Mutating an antibody Fv against phosphoribosylanthranilate isomerase

Target, from Acinetobacter baumannii: VAAGADAIGFVFFPPSPRHVTVEQAQELAQVIPPYVQMVGLFVNASATEIQDVLDCVPLDVLQLHGDETPEQCQEIARHCKRRWYK

Starting Fv, with heavy (HC) and light (LC) chains each numbered sequentially: VH: QVQLQESGPGLVKPSETLSVTCTVSGGSVSSVFSKWGWIRQPPGKGLEWIGSITKSGYTYYNPSLKSRVTISVDTSKNQFSLKLSSVTAADTAVYYCARYQVVIEDGWIDFNLGERDHWGQGTLVTVSS VL: DIQMTQSPSTLSASVGDSVTITCRASQSINDELAWYQQKPGKAPKLLIYKASNLQSGVPSRFSGSGSGTEFTLTISSLQPDDFATYYCQQSYLKPLTFGQGTKLEIK

Predicted complex (target, then binder):
Amino acid sequence: VAAGADAIGFVFFPPSPRHVTVEQAQELAQVIPPYVQMVGLFVNASATEIQDVLDCVPLDVLQLHGDETPEQCQEIARHCKRRWYK
Amino acid sequence: QVQLQESGPGLVKPSETLSVTCTVSGGSVSSVFSKWGWIRQPPGKGLEWIGSITKSGYTYYNPSLKSRVTISVDTSKNQFSLKLSSVTAADTAVYYCARYQVVIEDGWIDFNLGERDHWGQGTLVTVSS
Amino acid sequence: DIQMTQSPSTLSASVGDSVTITCRASQSINDELAWYQQKPGKAPKLLIYKASNLQSGVPSRFSGSGSGTEFTLTISSLQPDDFATYYCQQSYLKPLTFGQGTKLEIK
């Protein structure tokens, strides 16, 4: 955490060994310096599922790493009010 | 310094439930920085990952064992446990508990890298009538 | 599941030799590969993580390389303490899986 990173990523994809629960991410976020951006990685999650995470974890950017179409990504971004990338 | 110690029954009869407990000392099973895992090794054979658990009880199971395995955590005793139901001779193995410590890897939170002392000593459980 | 295949299964060598053990993944695991050493009656000990990073306290005669599907562990100038069984493990996707092991025996 003290490595001086400009961004820290959390993986919300259960098959990944990097997967974190919302509770874990919430607690870990409390020890991350405020100048570090927080990225959430999702795979084929709905906008509602992503918003449920955002209600607990202050993610700055979404990484949409699944099969989401550009239209799906735009709808997620509109609903959740976050920037995104693939 | 965190230490892990398995304790188990030694011998279990076929069709019964195998139960092994890992006691954590020098650290807390409630640490947000850790996940707690189980791995087994049949005598003379290789290693098989069984699963892991978070402090809040969220579990990850190997699909090959999912129907028979339960991992649980007891924060009051600073322990986590493995139960494997309907055992056969094929479940005879040394059972290891392990800690998966959080690291930041290329900017990502990751629980896959361990410290060199993240495994217990192992406990042999034999399934025999 | 990602299958990890090690070769050879058994390797005979003498003190002072250099040996290479290979681990192959059934699909790309990027660099998410660890190497463990296990002596009889003991828990596995981590040697290498992320394919090439030496764990603290591990002698520099151990080295790892590879990415994707092909990985190697090299032990240069073998010492008596190095005769053990070696396992690779992938951590790219659950379930975490291990190679079947390579037993390094004294010739």

Nothing here is measured in a lab: the structures are predicted, and each effect is judged from the modelled interface.

1. HC D110→Y. In the starting design, our first template, this CDR-H3 aspartate forms a salt bridge with target R18. The modelled interface deteriorates sharply. Tyrosine still lies against R18, but the bridge is gone, as is a hydrogen bond from LC K94 to the target S16 backbone. Contact alone apparently cannot replace the negative charge.

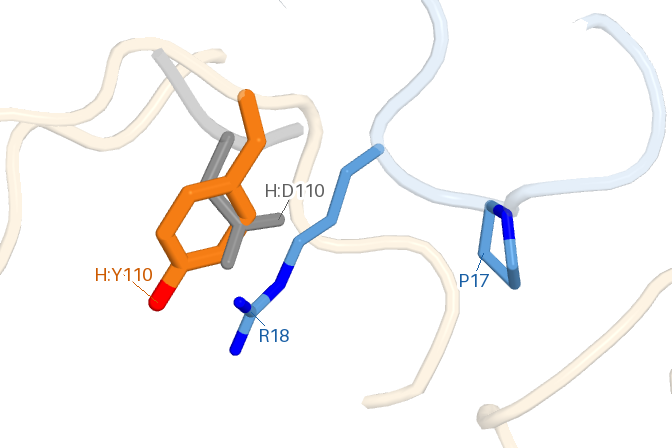
HC D110→Y beside target P17 and R18, with the old side chain in gray, the new one in orange and the target in blue. Here and below, any dashes link polar atoms that lie close in one sampled model; the discussion ignores those that don't recur across predictions.

2. HC W108→T. This CDR-H3 tryptophan rests against target strand residues G9, F10, V11, L41 and Q63. The mutation is predicted to destabilize the complex severely. The mutant cannot be placed reliably, probably because threonine is far too small to cover that largely nonpolar surface.

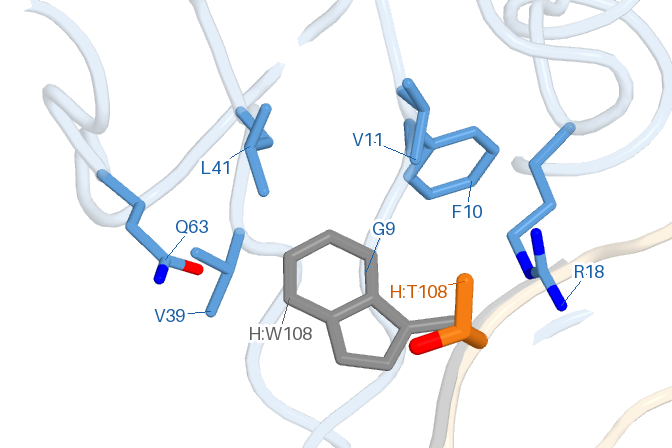
HC W108→T with target G9, F10, V11, L41 and Q63.

3. HC V32→E. The valine, in CDR-H1, touches E27 and L28 on a target helix. Here the modelled interface deteriorates. Glutamate meets target P33 instead, while HC T54, K55 and S56 lose their contacts with target Q24, E27 and E23. Repulsion from E27 may be pushing the binder out of position.

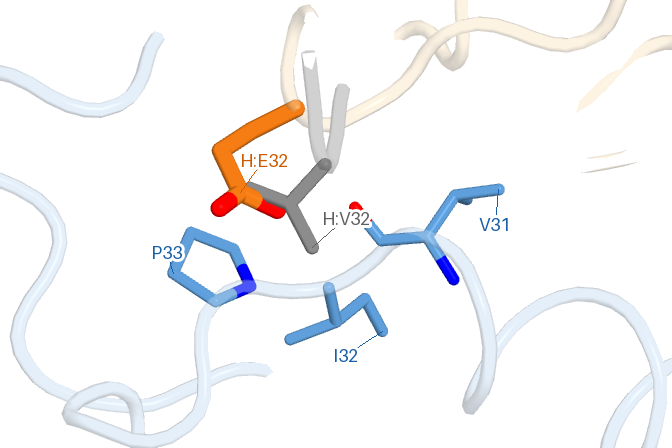
HC V32→E near target V31, I32 and P33, with the old binder laid onto the new pose.

4. HC Y58→M. This CDR-H2 ring lies across target H19 and T21. Methionine is predicted to destabilize the complex. It reaches the same residues, and HC K55 gains a salt bridge to target E23, but HC Y60 loses its hydrogen bond to H19, and HC V32 and T54 lose helix contacts. A rigid ring may support its neighbours better than a flexible chain.

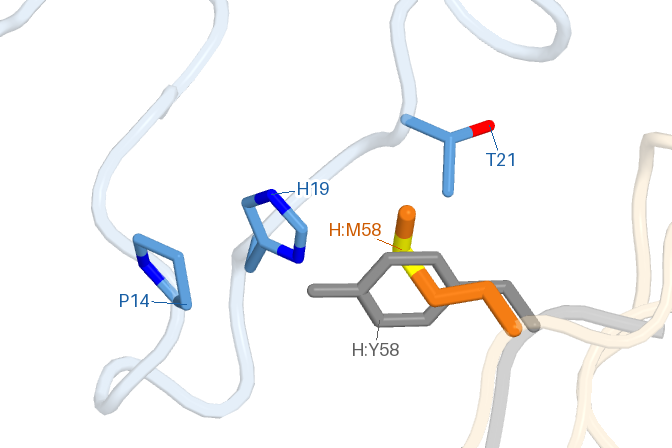
HC Y58→M with target P14, H19 and T21.

5. HC S56→T. Serine hydrogen-bonds to target E23 from CDR-H2. Conservative as the swap is, the modelled interface deteriorates. Threonine touches E23 without the bond, and LC K94 loses one to the target P14 backbone. The added methyl group may turn the hydroxyl away from its partner.

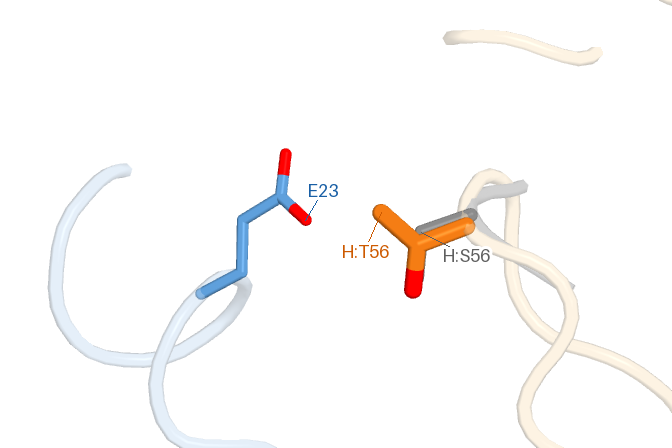
HC S56→T next to target E23.

6. HC I104→H. This CDR-H3 isoleucine only grazes target I8. The mutation is predicted to destabilize the complex greatly, leaving the binder's position uncertain. So faint a contact does not explain that; perhaps isoleucine helps shape the loop, or a polar ring suits these nonpolar surroundings poorly.

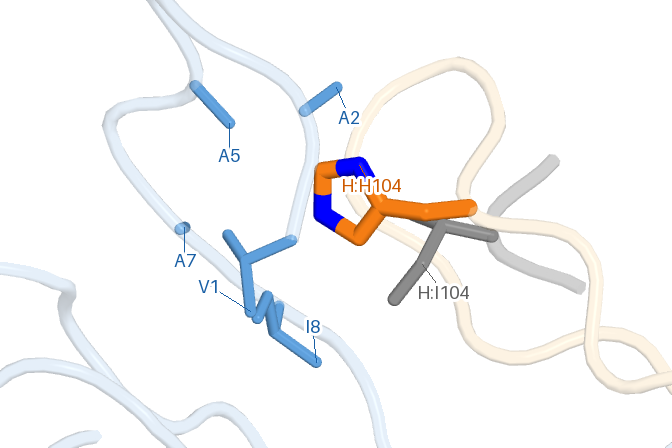
HC I104→H with target V1, A2, A5, A7 and I8.

7. HC Y58→Q + HC D110→Y. The tyrosine covers target H19 and T21, and the aspartate pairs with target R18. With both replaced, the modelled interface deteriorates badly and no dependable arrangement emerges. D110→Y is very damaging alone, so we cannot tell what the glutamine contributes.

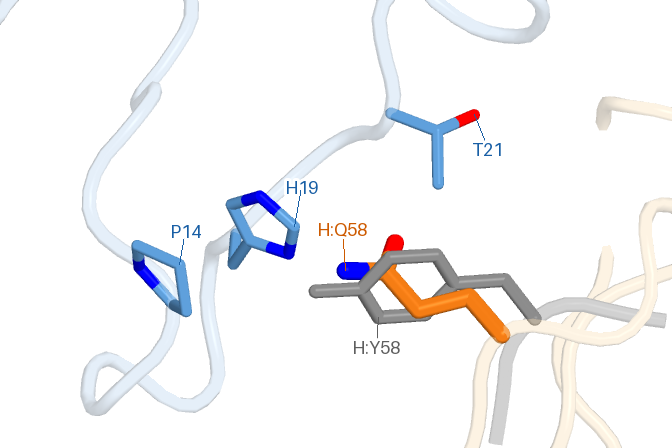
HC Y58→Q with target P14, H19 and T21.

8. LC S91→D. The serine sits in CDR-L3, just brushing target P17. The modelled interface improves, and this mutant becomes the template. Aspartate settles against P17 and gives target R18 both a salt bridge and a hydrogen bond involving backbone, while LC K50 no longer sits close to that like-charged arginine. R18 now has three acidic partners, HC D110, LC E32 and LC D91, which likely accounts for the gain.

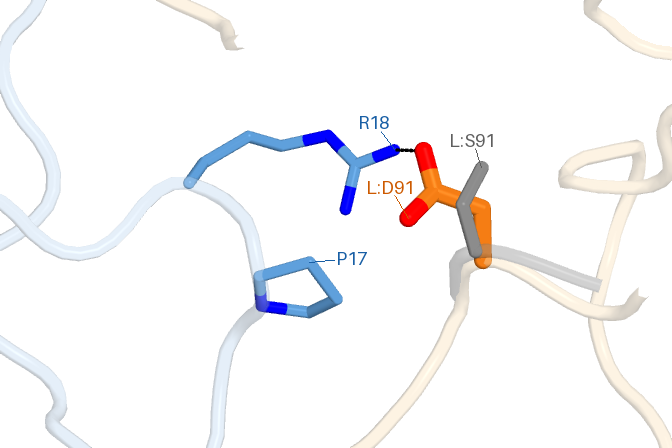
LC S91→D beside target P17 and R18.

9. HC I109→Y + LC D91→G. The CDR-H3 isoleucine contacts target I8 and F10 and pairs backbone to backbone with G9; the aspartate engages target P17 and R18. Together the mutations are predicted to destabilize the complex severely, and the model finds no trustworthy placement. Tyrosine may crowd the strand, and glycine removes an acid, but their effects cannot be separated.

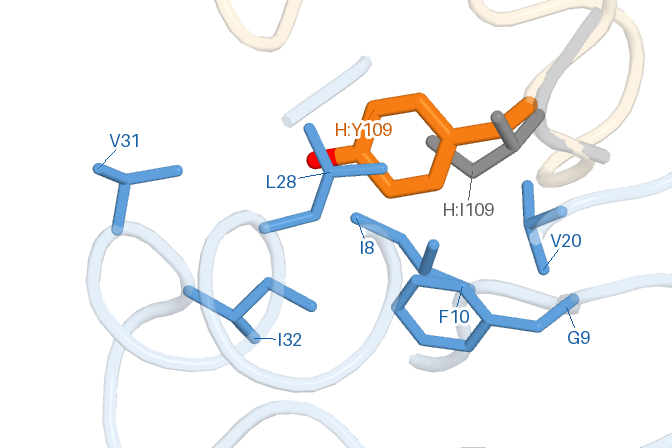
HC I109→Y with target I8, G9, F10, V20 and L28.

10. HC W108→K + LC E32→Y. The tryptophan covers the target's strands, and the CDR-L1 glutamate forms a salt bridge with target R18. A steep deterioration of the modelled interface follows, with no reliable pose. Putting a charge on a nonpolar patch and taking an acid from R18 could both be costly, though neither mutation is tested alone.

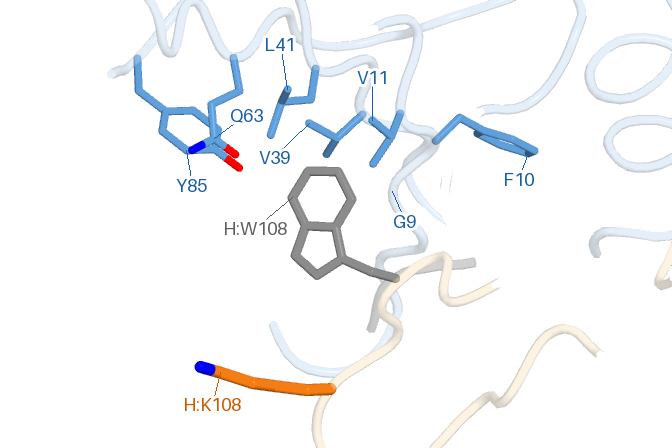
HC W108→K with target G9, F10, V11, L41 and Q63, the mutant laid onto the template's pose.

11. LC D91→V. The template's aspartate touches target P17 and bonds to R18. Valine is predicted to destabilize the complex. It hardly reaches P17, makes neither bond to R18, and LC K50 is again close to the arginine. Aspartate thus beats both serine and valine, suggesting that charge matters more than bulk here.

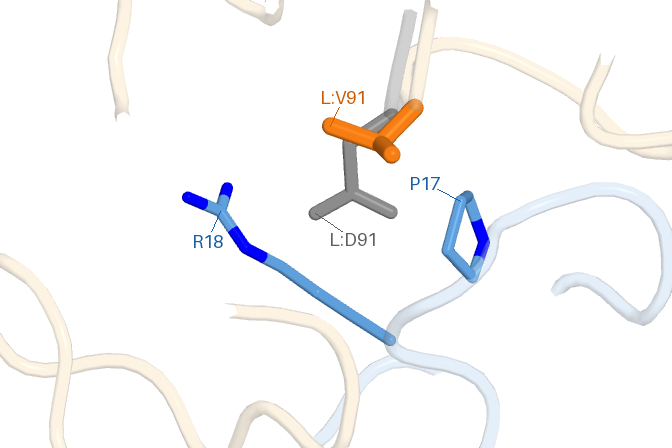
LC D91→V beside target P17 and R18.

12. HC F111→W + LC K94→Y. In the template, the CDR-H3 phenylalanine touches target V20, while the CDR-L3 lysine hydrogen-bonds to the backbone of target P14, P15 and S16. The pair is predicted to stabilize the complex, and both are carried forward. W111 spans target R18, V20 and Q24 and hydrogen-bonds to the H19 backbone. Y94 keeps only the P15 bond but lies along P15, S16 and P17. HC K35 also gains a bond to the target P17 backbone, and HC I109 reaches V20. Fuller coverage of this loop is a plausible reason, though neither mutation can be credited individually.

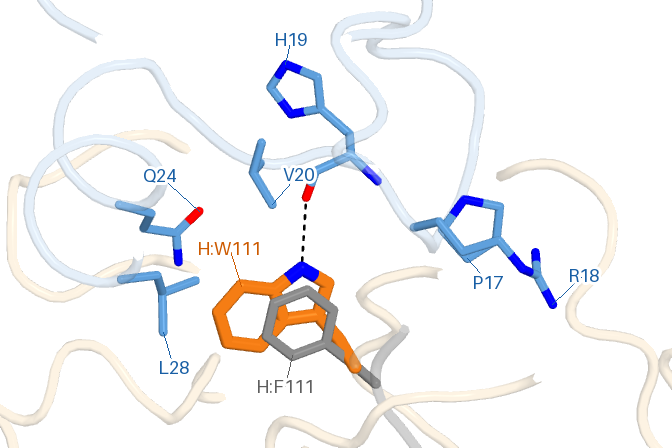
HC F111→W with target R18, H19, V20 and Q24.

13. HC E105→R. This CDR-H3 glutamate has no persistent contact with the target. The modelled interface improves with the charge reversed, giving a new template. Arginine makes no lasting contact either, so the contacts offer no explanation; loop shape or long-range electrostatics are only guesses.

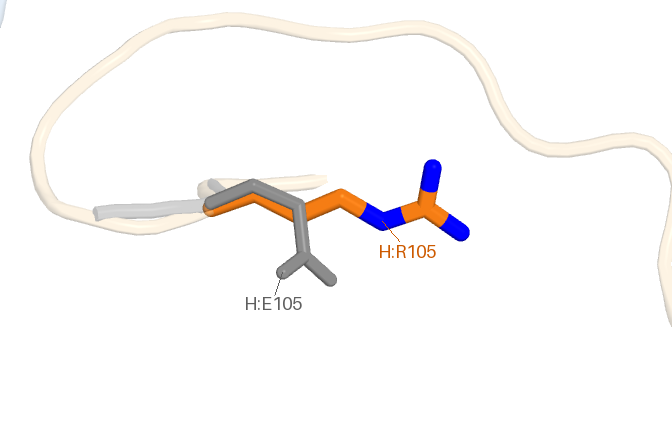
HC E105→R, with no target residue near enough to draw.

14. LC L93→Y. The CDR-L3 leucine leans on target P15. The modelled interface is essentially unchanged, and the template keeps leucine. Tyrosine only skims target F13, P15 and P17, and LC Y94 loses its close fit against P15. New contacts from HC V32 and K55 to the target helix may offset this.

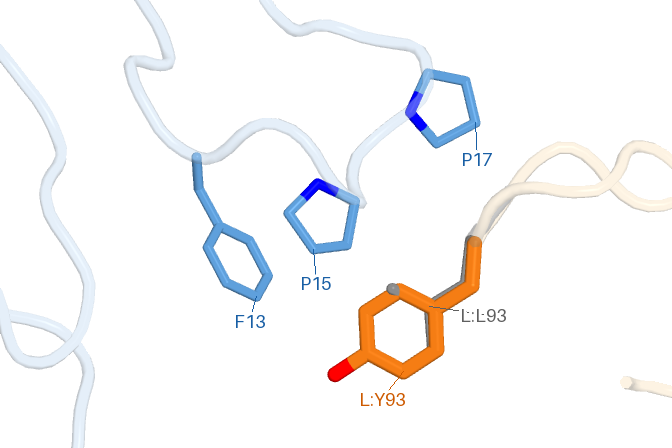
LC L93→Y with target F13, P15 and P17.

15. LC Y94→W. Tyrosine lines target P15, S16 and P17 and shares a backbone hydrogen bond with P15. The larger ring is predicted to destabilize the complex. It keeps those contacts and adds bonds to the target P14 and S16 backbone, yet HC K35 loses its bond to P17 and HC I109 its contact with V20. The bulk may shift the loop away from the HC, outweighing local gains.

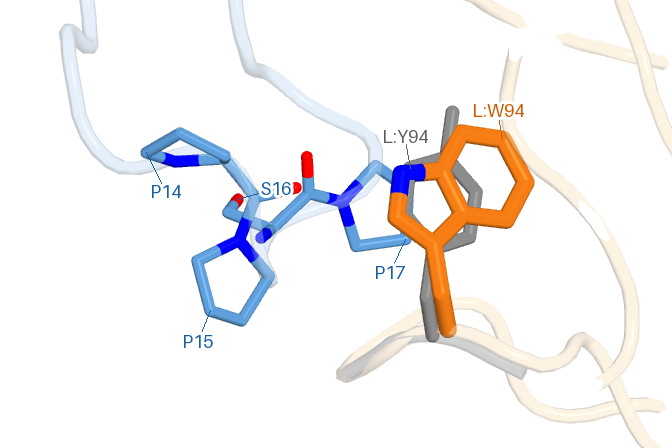
LC Y94→W with target P14, P15, S16 and P17.

The best design is mutant 13, carrying HC E105→R + HC F111→W + LC S91→D + LC K94→Y. Its modelled interface is confidently predicted and greatly improved over the start.

Final sequence: VH: QVQLQESGPGLVKPSETLSVTCTVSGGSVSSVFSKWGWIRQPPGKGLEWIGSITKSGYTYYNPSLKSRVTISVDTSKNQFSLKLSSVTAADTAVYYCARYQVVIRDGWIDWNLGERDHWGQGTLVTVSS VL: DIQMTQSPSTLSASVGDSVTITCRASQSINDELAWYQQKPGKAPKLLIYKASNLQSGVPSRFSGSGSGTEFTLTISSLQPDDFATYYCQQDYLYPLTFGQGTKLEIK

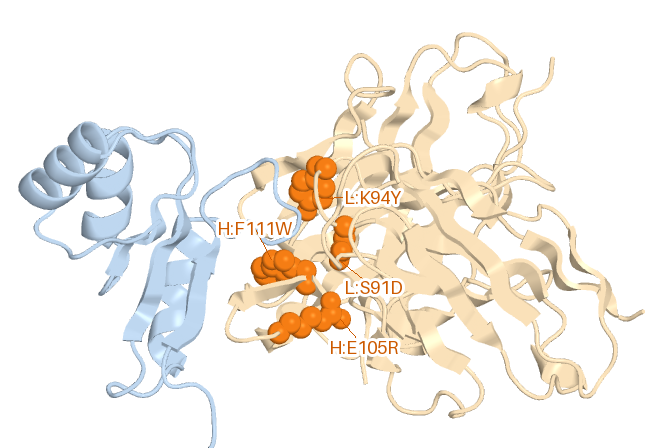
The final complex, with the target in pale blue, the binder in pale orange and the mutated side chains as orange spheres.

For this target, the predictions favor surrounding R18 with acids, at HC 110, LC 91 and LC 32. The target's strands call for a large aromatic at HC 108, and the design keeps HC G107 and I109 bonded to the G9 backbone, with isoleucine also at HC 104. Along the target stretch from P15 to T21, the favored arrangement has tyrosines at HC 58 and 60 and the combination of HC W111 with LC Y94. Near the target helix, valine at HC 32 and serine at HC 56 fare better than the alternatives tried. Arginine is preferred to glutamate at HC 105, for reasons unknown.

The predictions argue against removing acids around target R18, shrinking HC W108, placing an acid beside target E27 or enlarging LC 94 to tryptophan. Extra local contacts can come at the cost of others elsewhere, so judge each mutation across the whole modelled interface.